# Fitting a minibinder to an XRE family regulator

The surface we want to cover is part helix and part extended loop, with hydrophobic side chains, exposed backbone and charges around the rim. It belongs to an XRE family transcriptional regulator from Cytophagales.

Here is the target: MRNKDKEFQKAFGKHVRRLREEKQWSQDQLATESKMEVNQISRIENGRHAANMHTIKAIAIALGKYPDELLRFEFPLKLNTDFSLLHRKKNRPATTATIIELLHTDYLEKPRSVLEITEKCADLYSVRLNSSATSGVLKKLVIEKKLKKTLSPKRKGSFLYEKRIK

And here is our starting minibinder, 79 residues long: MVRSEIQFLANLLQLIDAELSSGQVRQARDDFRSFLFAFYAFKGYLRNNGIDDDEIREAVDQLERGASEIFRAIERLSS

Co-folded model of the target and the binder:
Amino acid sequence: MRNKDKEFQKAFGKHVRRLREEKQWSQDQLATESKMEVNQISRIENGRHAANMHTIKAIAIALGKYPDELLRFEFPLKLNTDFSLLHRKKNRPATTATIIELLHTDYLEKPRSVLEITEKCADLYSVRLNSSATSGVLKKLVIEKKLKKTLSPKRKGSFLYEKRIK
Amino acid sequence: MVRSEIQFLANLLQLIDAELSSGQVRQARDDFRSFLFAFYAFKGYLRNNGIDDDEIREAVDQLERGASEIFRAIERLSS
């Protein structure tokens, strides 16, 4: 996780805590009203867990606020412009680096074949991956429990890969 | 009022950046659409009210540059 993402998470968490305390609610009350776990509220408020827009909407509804009000706090704008695959090439083989970049997208939230993965990488990154090398990287990620492998319902003897559910 | 809206727009870009870094490209695209709507409305408000001091102009320029960077990142990750 990048250091500036952690700084933003802390600033956002302080703002959420302030809004909750204005309502004189406990974290448990906010968790109940937002349909979240109390530990998740605690981690968000302490900057240990990133909130997404879905979470922001749930918290805002619970607090009787519009979602944009959860984003009205002081924080200097510092965007991460480093989405280039080339920046990561220095430390990893191209096939592994490319698949890791694909994992940062939502593409593998649904089951995908090796062919679909290689075609998507070609579309996204202009990189033509070798199918055998891609299979090897995907299998390693399954062993590392970052992906799961299932049988294809459409094609006998082939596998689909998707992110493991958190 | 104007400062609060700058805060909102900047923090929304920051959230979209974090969504892209975590692979939530569809969510980032949806949130960026919301950002563009709000940002264009805000620029229109500034023009209609003659608001053009140096601090606000610089903040708008930063938002423009940040929006361009996010747009390019979304395009790359979606296509």
């Amino acid at each position: 996780m990048r250091n500036k993402d952690k700084e933003f998470q802390k600033a956002f968490g302080k703002h959420v805590r302030r809004l909750r305390e204005e309502k004189q609610w406990s974290q448990d009350q906010l968790a109940t009203e937002s349909k979240m776990e109390v530990n998740q509220i605690s981690r968000i408020e302490n900057g240990r867990h990133a909130a997404n827009m879905h979470t922001i909407k749930a918290i805002a509804i619970a607090l009787g606020k519009y979602p944009d009000e959860l984003l009205r706090f002081e924080f200097p704008l510092k965007l991460n412009t480093d989405f280039s695959l080339l920046h990561r090439k220095k430390n990893r083989p191209a096939t592994t680096a490319t698949i890791i970049e694909l994992l940062h997208t939502d593409y593998l939230e649904k089951p995908r074949s090796v062919l679909e993965i290689t075609e998507k990488c070609a579309d996204l990154y202009s990189v033509r991956l070798n199918s055998s090398a891609t299979s090897g990287v995907l299998k390693k990620l399954v062993i590392e429990k970052k992906l799961k492998k299932t049988l294809s319902p459409k094609r006998k003897g082939s596998f689909l890969y998707e992110k493991r559910i958190k | 009022m104007v400062r609060s809206e700058i805060q909102f727009l900047a923090n929304l870009l920051q959230l979209i950046d974090a969504e892209l870094s975590s692979g939530q490209v569809r969510q980032a695209r949806d949130d960026f659409r919301s950002f563009l709507f709000a940002f264009y409305a805000f620029k229109g408000y500034l023009r209609n009210n003659g608001i053009d001091d140096d601090e606000i102009r610089e903040a708008v320029d930063q938002l423009e540059r940040g929006a361009s960077e996010i747009f390019r990142a979304i395009e790359r990750l979606s296509s």

The binder's first helix runs along the target's loop from Arg72 to Phe83, and its third helix meets the far end of that stretch. Each step mutates the best design so far. Every structure and change in binding comes from a computer model that predicts and scores interfaces; nothing is measured.

## Around the target's Leu79 and Phe83

We begin in the binder's third helix, with leucine 77 to isoleucine. The mutation is predicted to be neutral. The leucine has no consistent partner here, and isoleucine only grazes the target's His87, so we keep the starting design.

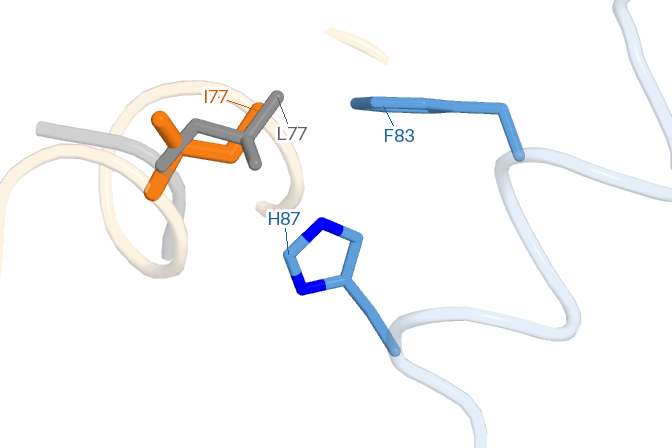
Leucine 77 to isoleucine near target Phe83 and His87; in close-ups, old side chains are gray, new ones orange and target residues blue. Throughout, dashed lines are the polar contacts of just the one model drawn; some don't hold up in repeat predictions, and the text doesn't count them.

Next comes aspartate 17 to asparagine, in the first helix. Predicted affinity increases. Aspartate forms a salt bridge with the target's Arg2, but also sits near its negative Asp5. Asparagine gives up the bridge and some packing, while still resting on target Leu79 and hydrogen bonding to the backbone of Asn80. Relief from charge repulsion plausibly outweighs the losses. We carry Asn17 forward.

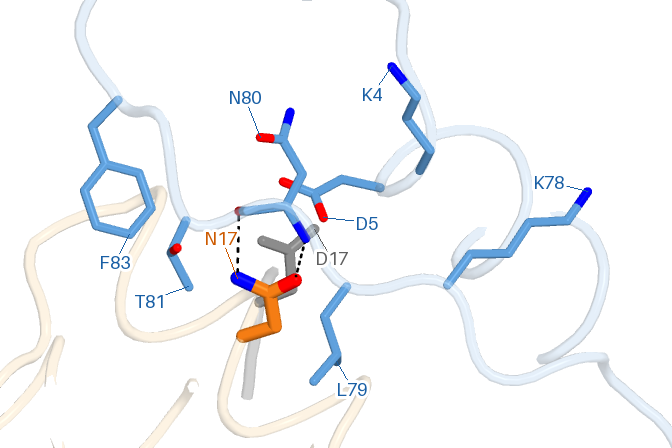
Aspartate 17 to asparagine, with target Lys4, Asp5, Leu79, Asn80 and Phe83.

Now we combine serine 4 to tryptophan, glutamate 69 to arginine and isoleucine 70 to serine. This comes out far behind in the prediction. The original residues hydrogen bond to target Arg72 and Thr81 and cover Leu79, respectively. Both ends of the interface may be disturbed, but the variant cannot be placed reliably, so its contacts are unknown.

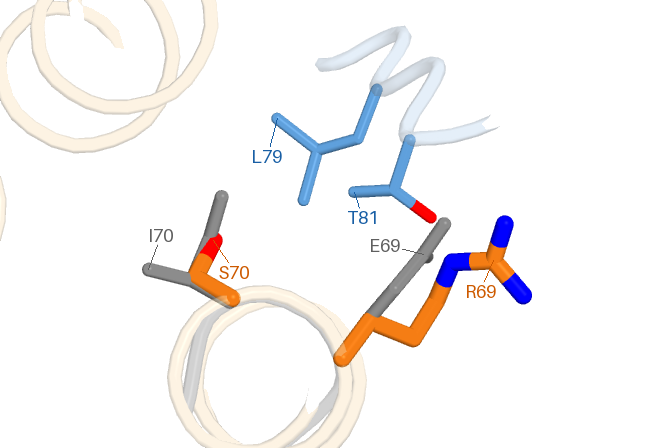
Glutamate 69 to arginine and isoleucine 70 to serine, overlaid on the earlier pose beside target Leu79 and Thr81.

What about asparagine 17 to serine? It is inferior by the score. The binder shifts, and serine bonds to the target's Asp5 and touches Phe83, leaving Leu79 and the Asn80 backbone. Being uncharged seems insufficient here; asparagine's reach to the loop probably matters too.

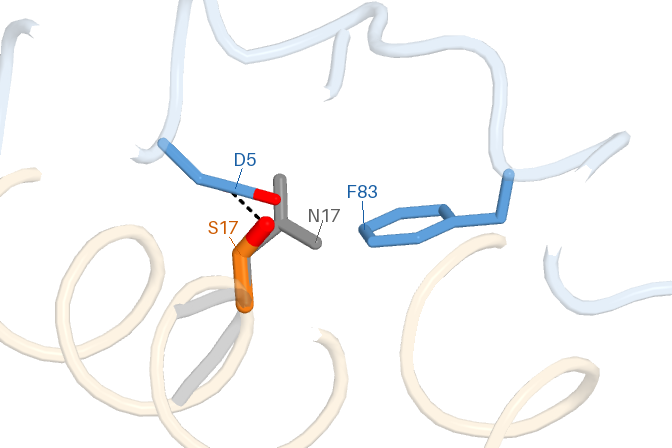
Asparagine 17 to serine, with target Asp5 and Phe83.

## The first helix and its neighbors

The next step takes alanine 18 to leucine, glutamate 19 to aspartate and serine 78 to tyrosine. Predicted affinity is about unchanged. Leucine reaches the target's Met1, Asp5 and Ala50, aspartate loses a faint contact with its Met53, and tyrosine skims its Lys120. A hydrogen bond to target Thr81 also disappears, perhaps offsetting the added packing. We keep none of these.

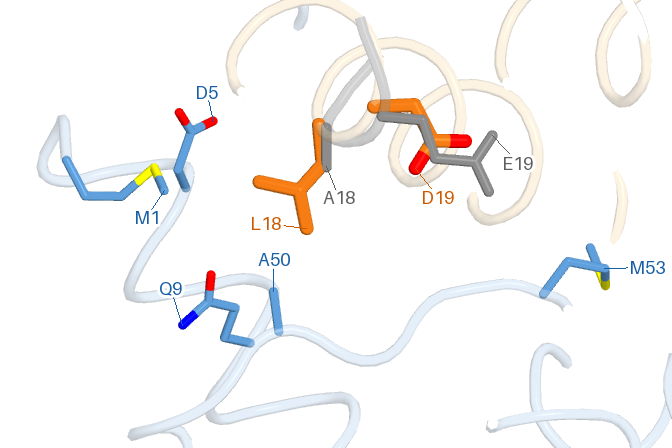
Alanine 18 to leucine and glutamate 19 to aspartate, with target Met1, Asp5, Gln9, Ala50 and Met53.

Consider glutamate 5 to tryptophan, asparagine 11 to valine and isoleucine 70 to glutamine. Together they are predicted to be strongly deleterious, and no dependable complex emerges. The binder's Asn11 normally nestles against target Phe8, Leu71 and Phe73, bonding to the backbone of Leu71 and Phe73. Valine's side chain cannot make such bonds. But the partners of target Arg72 and Leu79 change too, so we cannot assign blame.

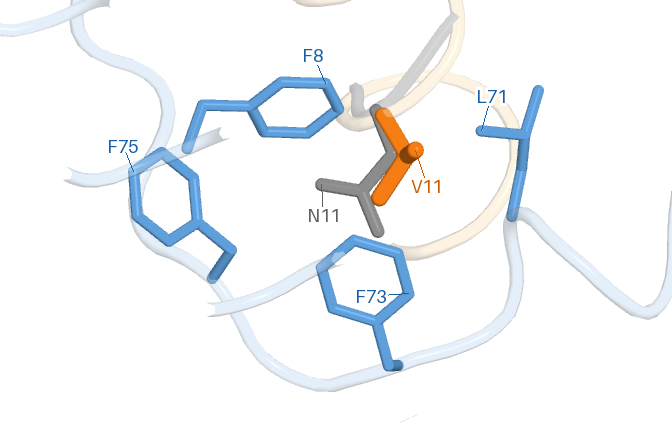
Asparagine 11 to valine, overlaid on the earlier pose among target Phe8, Leu71, Phe73 and Phe75.

We then try arginine 3 to histidine, serine 4 to glutamate, leucine 13 to threonine and alanine 73 to lysine. Predicted affinity decreases sharply. The old residues contact the target's Glu74, Arg72, Leu77 and Thr81, respectively. Disturbing a salt bridge, hydrogen bonds and packing together may be too much, though the new arrangement is too uncertain to read.

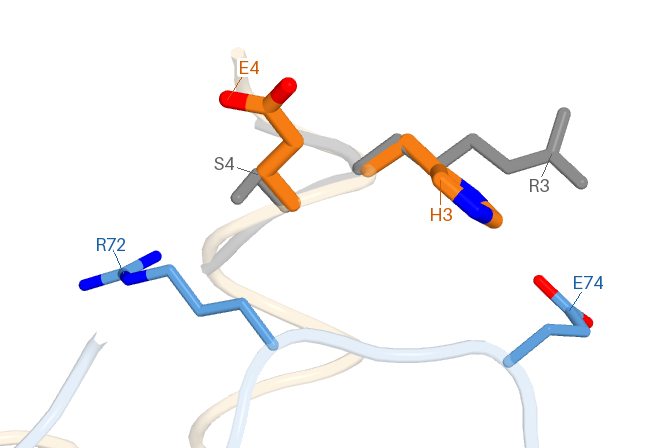
Serine 4 to glutamate and arginine 3 to histidine, overlaid on the earlier pose near target Arg72 and Glu74.

Take glutamate 5 to serine, serine 21 to methionine, valine 25 to alanine and alanine 73 to serine. The result is far inferior by the score. In a shifted pose, the new Met21 and Ser73 lean on target Phe83, while position 25 stays out of contact. Ser5 cannot keep the salt bridge to target Arg72, a likely cost that new hydrogen bonds elsewhere do not seem to repay.

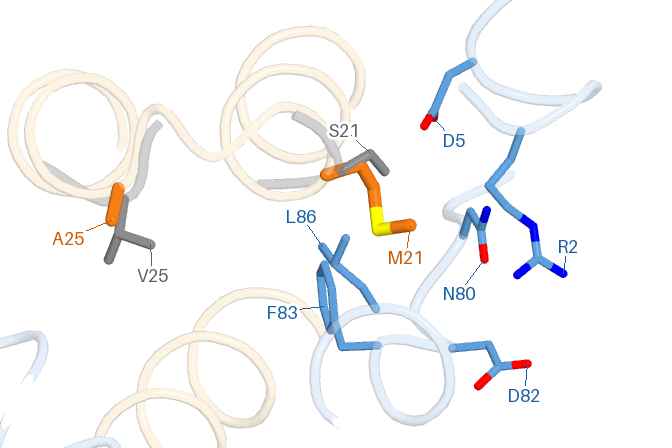
Serine 21 to methionine and valine 25 to alanine, with target residues including Asn80 and Phe83.

Over in the second helix, we change tyrosine 40 to arginine. It comes out level in the prediction. Neither side chain holds a contact with the target in these models, and tyrosine stays.

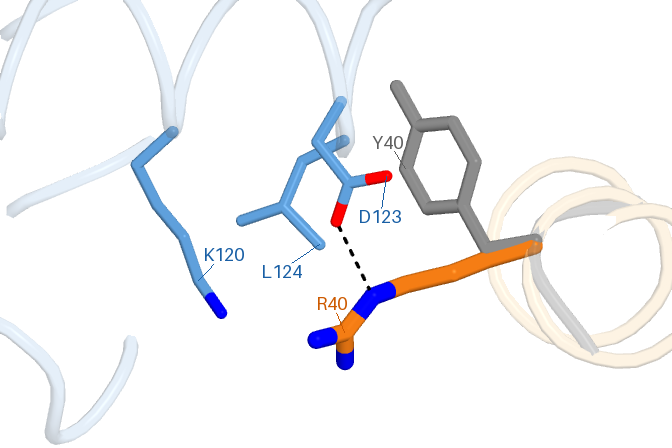
Tyrosine 40 to arginine, with target Lys120, Asp123 and Leu124.

Back on the first helix come serine 4 to glycine, glutamate 5 to isoleucine, leucine 13 to alanine and leucine 15 to tyrosine. Predicted affinity decreases greatly, and the binder's placement becomes uncertain. We have removed the side chains that hold target Arg72, trimmed the one on its Leu77, and enlarged the one facing its Met53 and Ile56. Any of these could contribute.

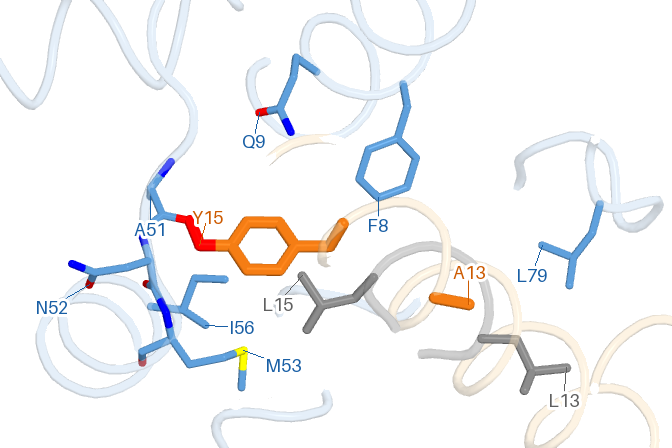
Leucine 15 to tyrosine and leucine 13 to alanine, with target residues including Phe8, Met53, Ile56 and Leu79.

Another step joins asparagine 11 to valine, leucine 15 to phenylalanine and arginine 26 to threonine. The set is predicted to be highly deleterious, with no trustworthy pose. The binder's Arg26 has no regular partner, while its Leu15 lies on target Met53 and Ile56. Valine again removes Asn11's bonds to the target backbone, making it a suspect, although it is not tested alone.

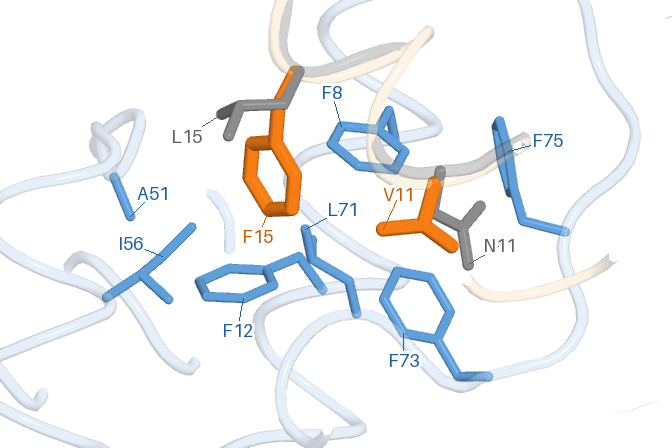
Leucine 15 to phenylalanine and asparagine 11 to valine, overlaid on the earlier pose near target Phe8, Ile56, Leu71 and Phe73.

Now for leucine 13 to isoleucine, valine 25 to tyrosine and alanine 73 to lysine. The prediction puts this far behind. Residue 13 slides from target Leu77 to Leu79, lysine loses alanine's contact with target Thr81, and tyrosine finds no partner. The binder's Gln14 also loses its bond to the backbone of target Lys78, suggesting a poorer fit along the loop.

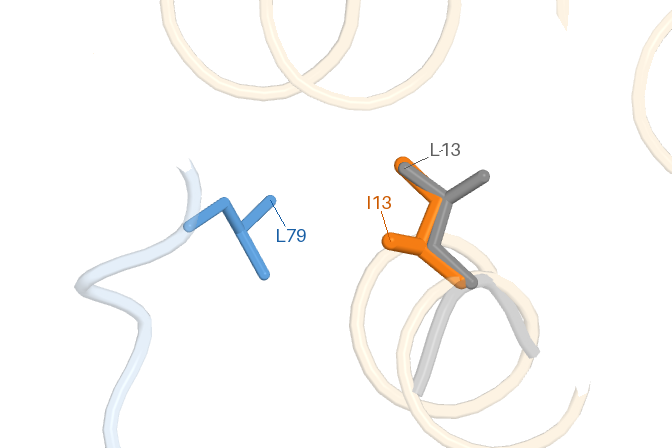
Leucine 13 to isoleucine, beside target Leu79.

## Along the backbone of the target's loop

Here we make glutamine 7 to tyrosine, asparagine 17 to aspartate, isoleucine 70 to valine and arginine 76 to alanine. Predicted affinity decreases. The pose moves: tyrosine loses glutamine's hydrogen bond to target Glu74, valine hardly reaches target Leu79, and alanine makes only glancing contacts. Aspartate gains salt bridges to the target's Arg2 and Lys4 but lacks the bond to its Asn80 backbone. New salt bridges need not improve a design.

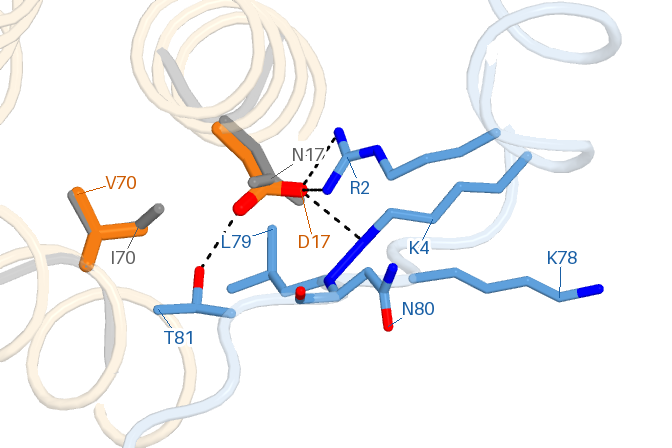
Asparagine 17 to aspartate and isoleucine 70 to valine, with target residues including Arg2, Lys4, Leu79 and Asn80.

Next are arginine 3 to threonine, asparagine 11 to leucine, glutamine 14 to isoleucine and leucine 77 to valine. By the score this is greatly inferior, and the model settles on no convincing complex. Hydrocarbon side chains cannot replace the amides of binder Asn11 and Gln14 in bonding to the target's backbone. That may explain it, though the other mutations alter residues that currently meet target Glu74 and Phe83.

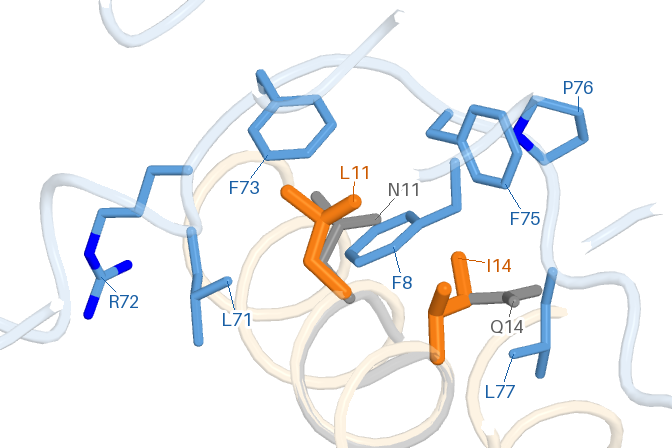
Asparagine 11 to leucine and glutamine 14 to isoleucine, overlaid on the earlier pose with target Phe8 and Leu71 through Leu77.

Then we try asparagine 11 to serine alone. It is predicted to be deleterious. Serine still sits against the target's Phe8 and Leu71 and bonds to the Leu71 backbone, but the bond to Phe73 is gone. This suggests that the site favors an amide, which can bridge backbone groups by donating and accepting hydrogen bonds.

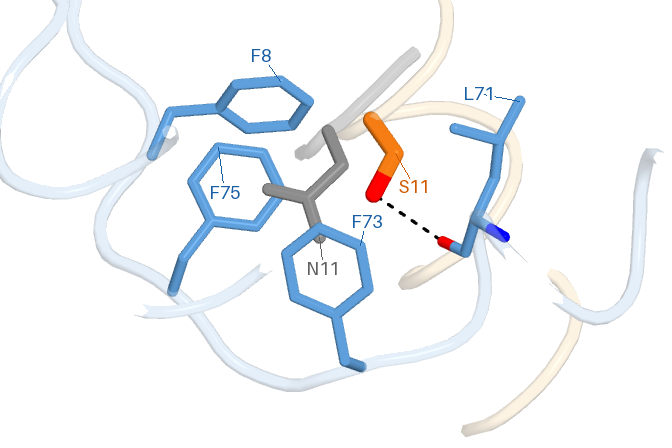
Asparagine 11 to serine, among target Phe8, Leu71, Phe73 and Phe75.

## The target's Phe8 patch and the surrounding rim

We move to alanine 10 to serine, leucine 15 to phenylalanine, alanine 18 to methionine and arginine 72 to isoleucine. This comes out ahead in the prediction. Phenylalanine keeps leucine's contacts with target Met53 and Ile56 and adds Phe8 and Asn52. Methionine spreads over target Asp5, Phe8 and Gln9, where alanine scarcely reaches. The binder's Ser10 only brushes the loop, and its Ile72 has no lasting contact.

Fuller packing around target Phe8 is the likely gain, though no mutation is isolated. Since Phe15 is tolerated here, Val11 looks more responsible for their earlier joint result. All four mutations enter the best design so far.

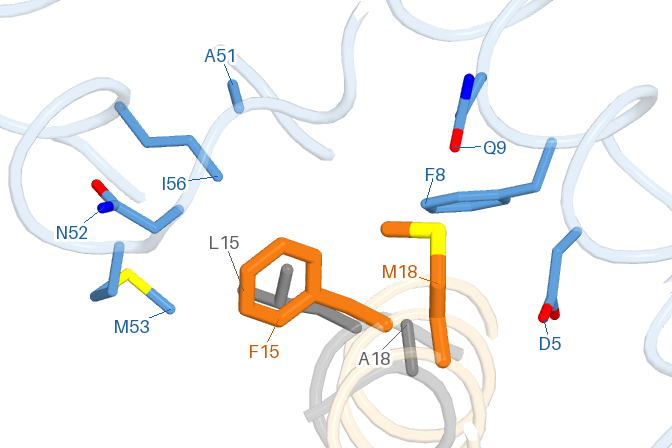
Leucine 15 to phenylalanine and alanine 18 to methionine, with target residues including Asp5, Phe8, Gln9, Met53 and Ile56.

From there we try serine 10 to asparagine, glutamine 27 to histidine and isoleucine 70 to glutamine. Predicted affinity decreases steeply. Asparagine gains bonds to the backbone of target Phe75 and Pro76, but histidine leaves the target's Met53 and glutamine leaves its Leu79. The binder shifts, and its Leu13, Gln14 and Asn17 all lose loop contacts, apparently a poor trade.

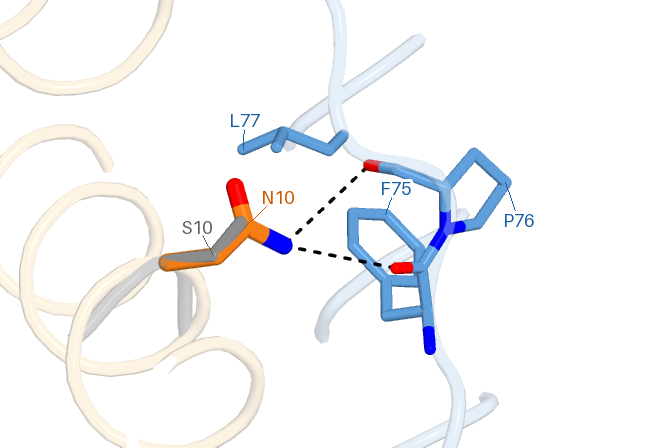
Serine 10 to asparagine, with target Phe75, Pro76 and Leu77.

Now take glutamate 5 to aspartate, aspartate 31 to asparagine and tyrosine 40 to arginine. The combination is predicted to be beneficial, and we keep it. The binder's Asp5 preserves the salt bridge to target Arg72, and residue 31 still just grazes target Met53. Arg40 now pairs with the target's Asp123, though close to its positive Lys120. That mutation was neutral alone in an earlier design, so we cannot simply credit the new bridge.

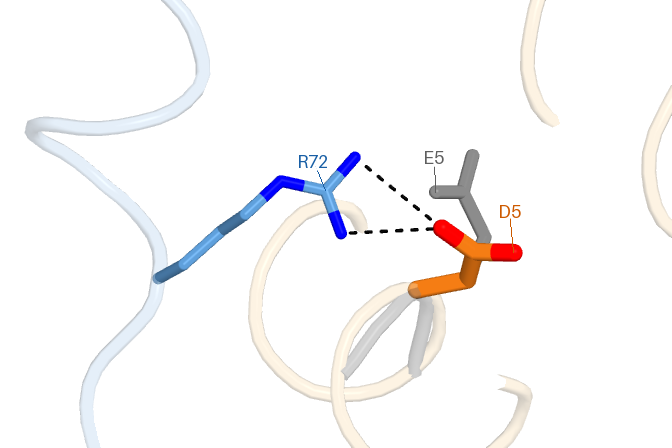
Glutamate 5 to aspartate, beside target Arg72.

## The whole interface

That step gives the best design overall, far superior to the start by the score and with a confidently predicted interface. It carries Asp5, Ser10, Phe15, Asn17, Met18, Asn31, Arg40 and Ile72.

Its sequence is: MVRSDIQFLSNLLQFINMELSSGQVRQARDNFRSFLFAFRAFKGYLRNNGIDDDEIREAVDQLERGASEIFIAIERLSS

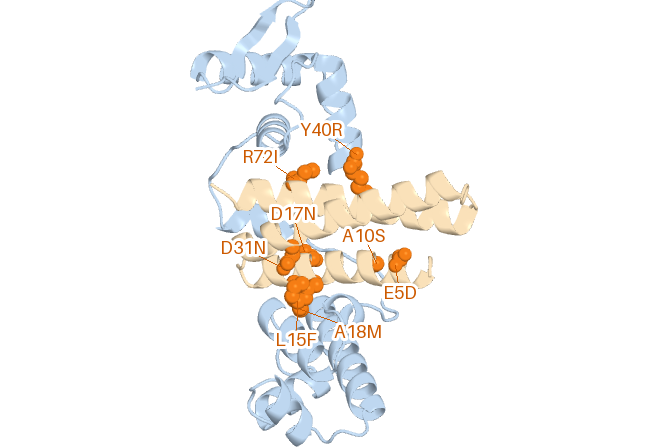
The final complex, with the target pale blue, the binder pale orange and side chains that differ from the start as orange spheres.

So what does this target want? The predictions favor a first helix that offers amides to the loop's backbone: Asn11 to target Leu71 and Phe73, Gln14 to target Lys78, and Asn17 to target Asn80. Single mutations support asparagine at 11 and 17; the remaining preferences are inferred from contacts and grouped mutations.

Around those amides, the predictions favor hydrophobic bulk: binder Phe8 and Leu12 on target Leu71, Phe15 and Met18 around target Phe8, Leu13 on target Leu77, and Ile70 on target Leu79. At the rim, they favor serine at 4 and an acid at 5 facing target Arg72, and possibly arginine at 40 facing target Asp123.

They disfavor serine or hydrophobic residues at binder position 11, aspartate or serine at 17, and combinations that remove the acid at 5, make 70 polar or put lysine at 73. Above all, they favor adding contacts while leaving the binder's hold on the loop intact.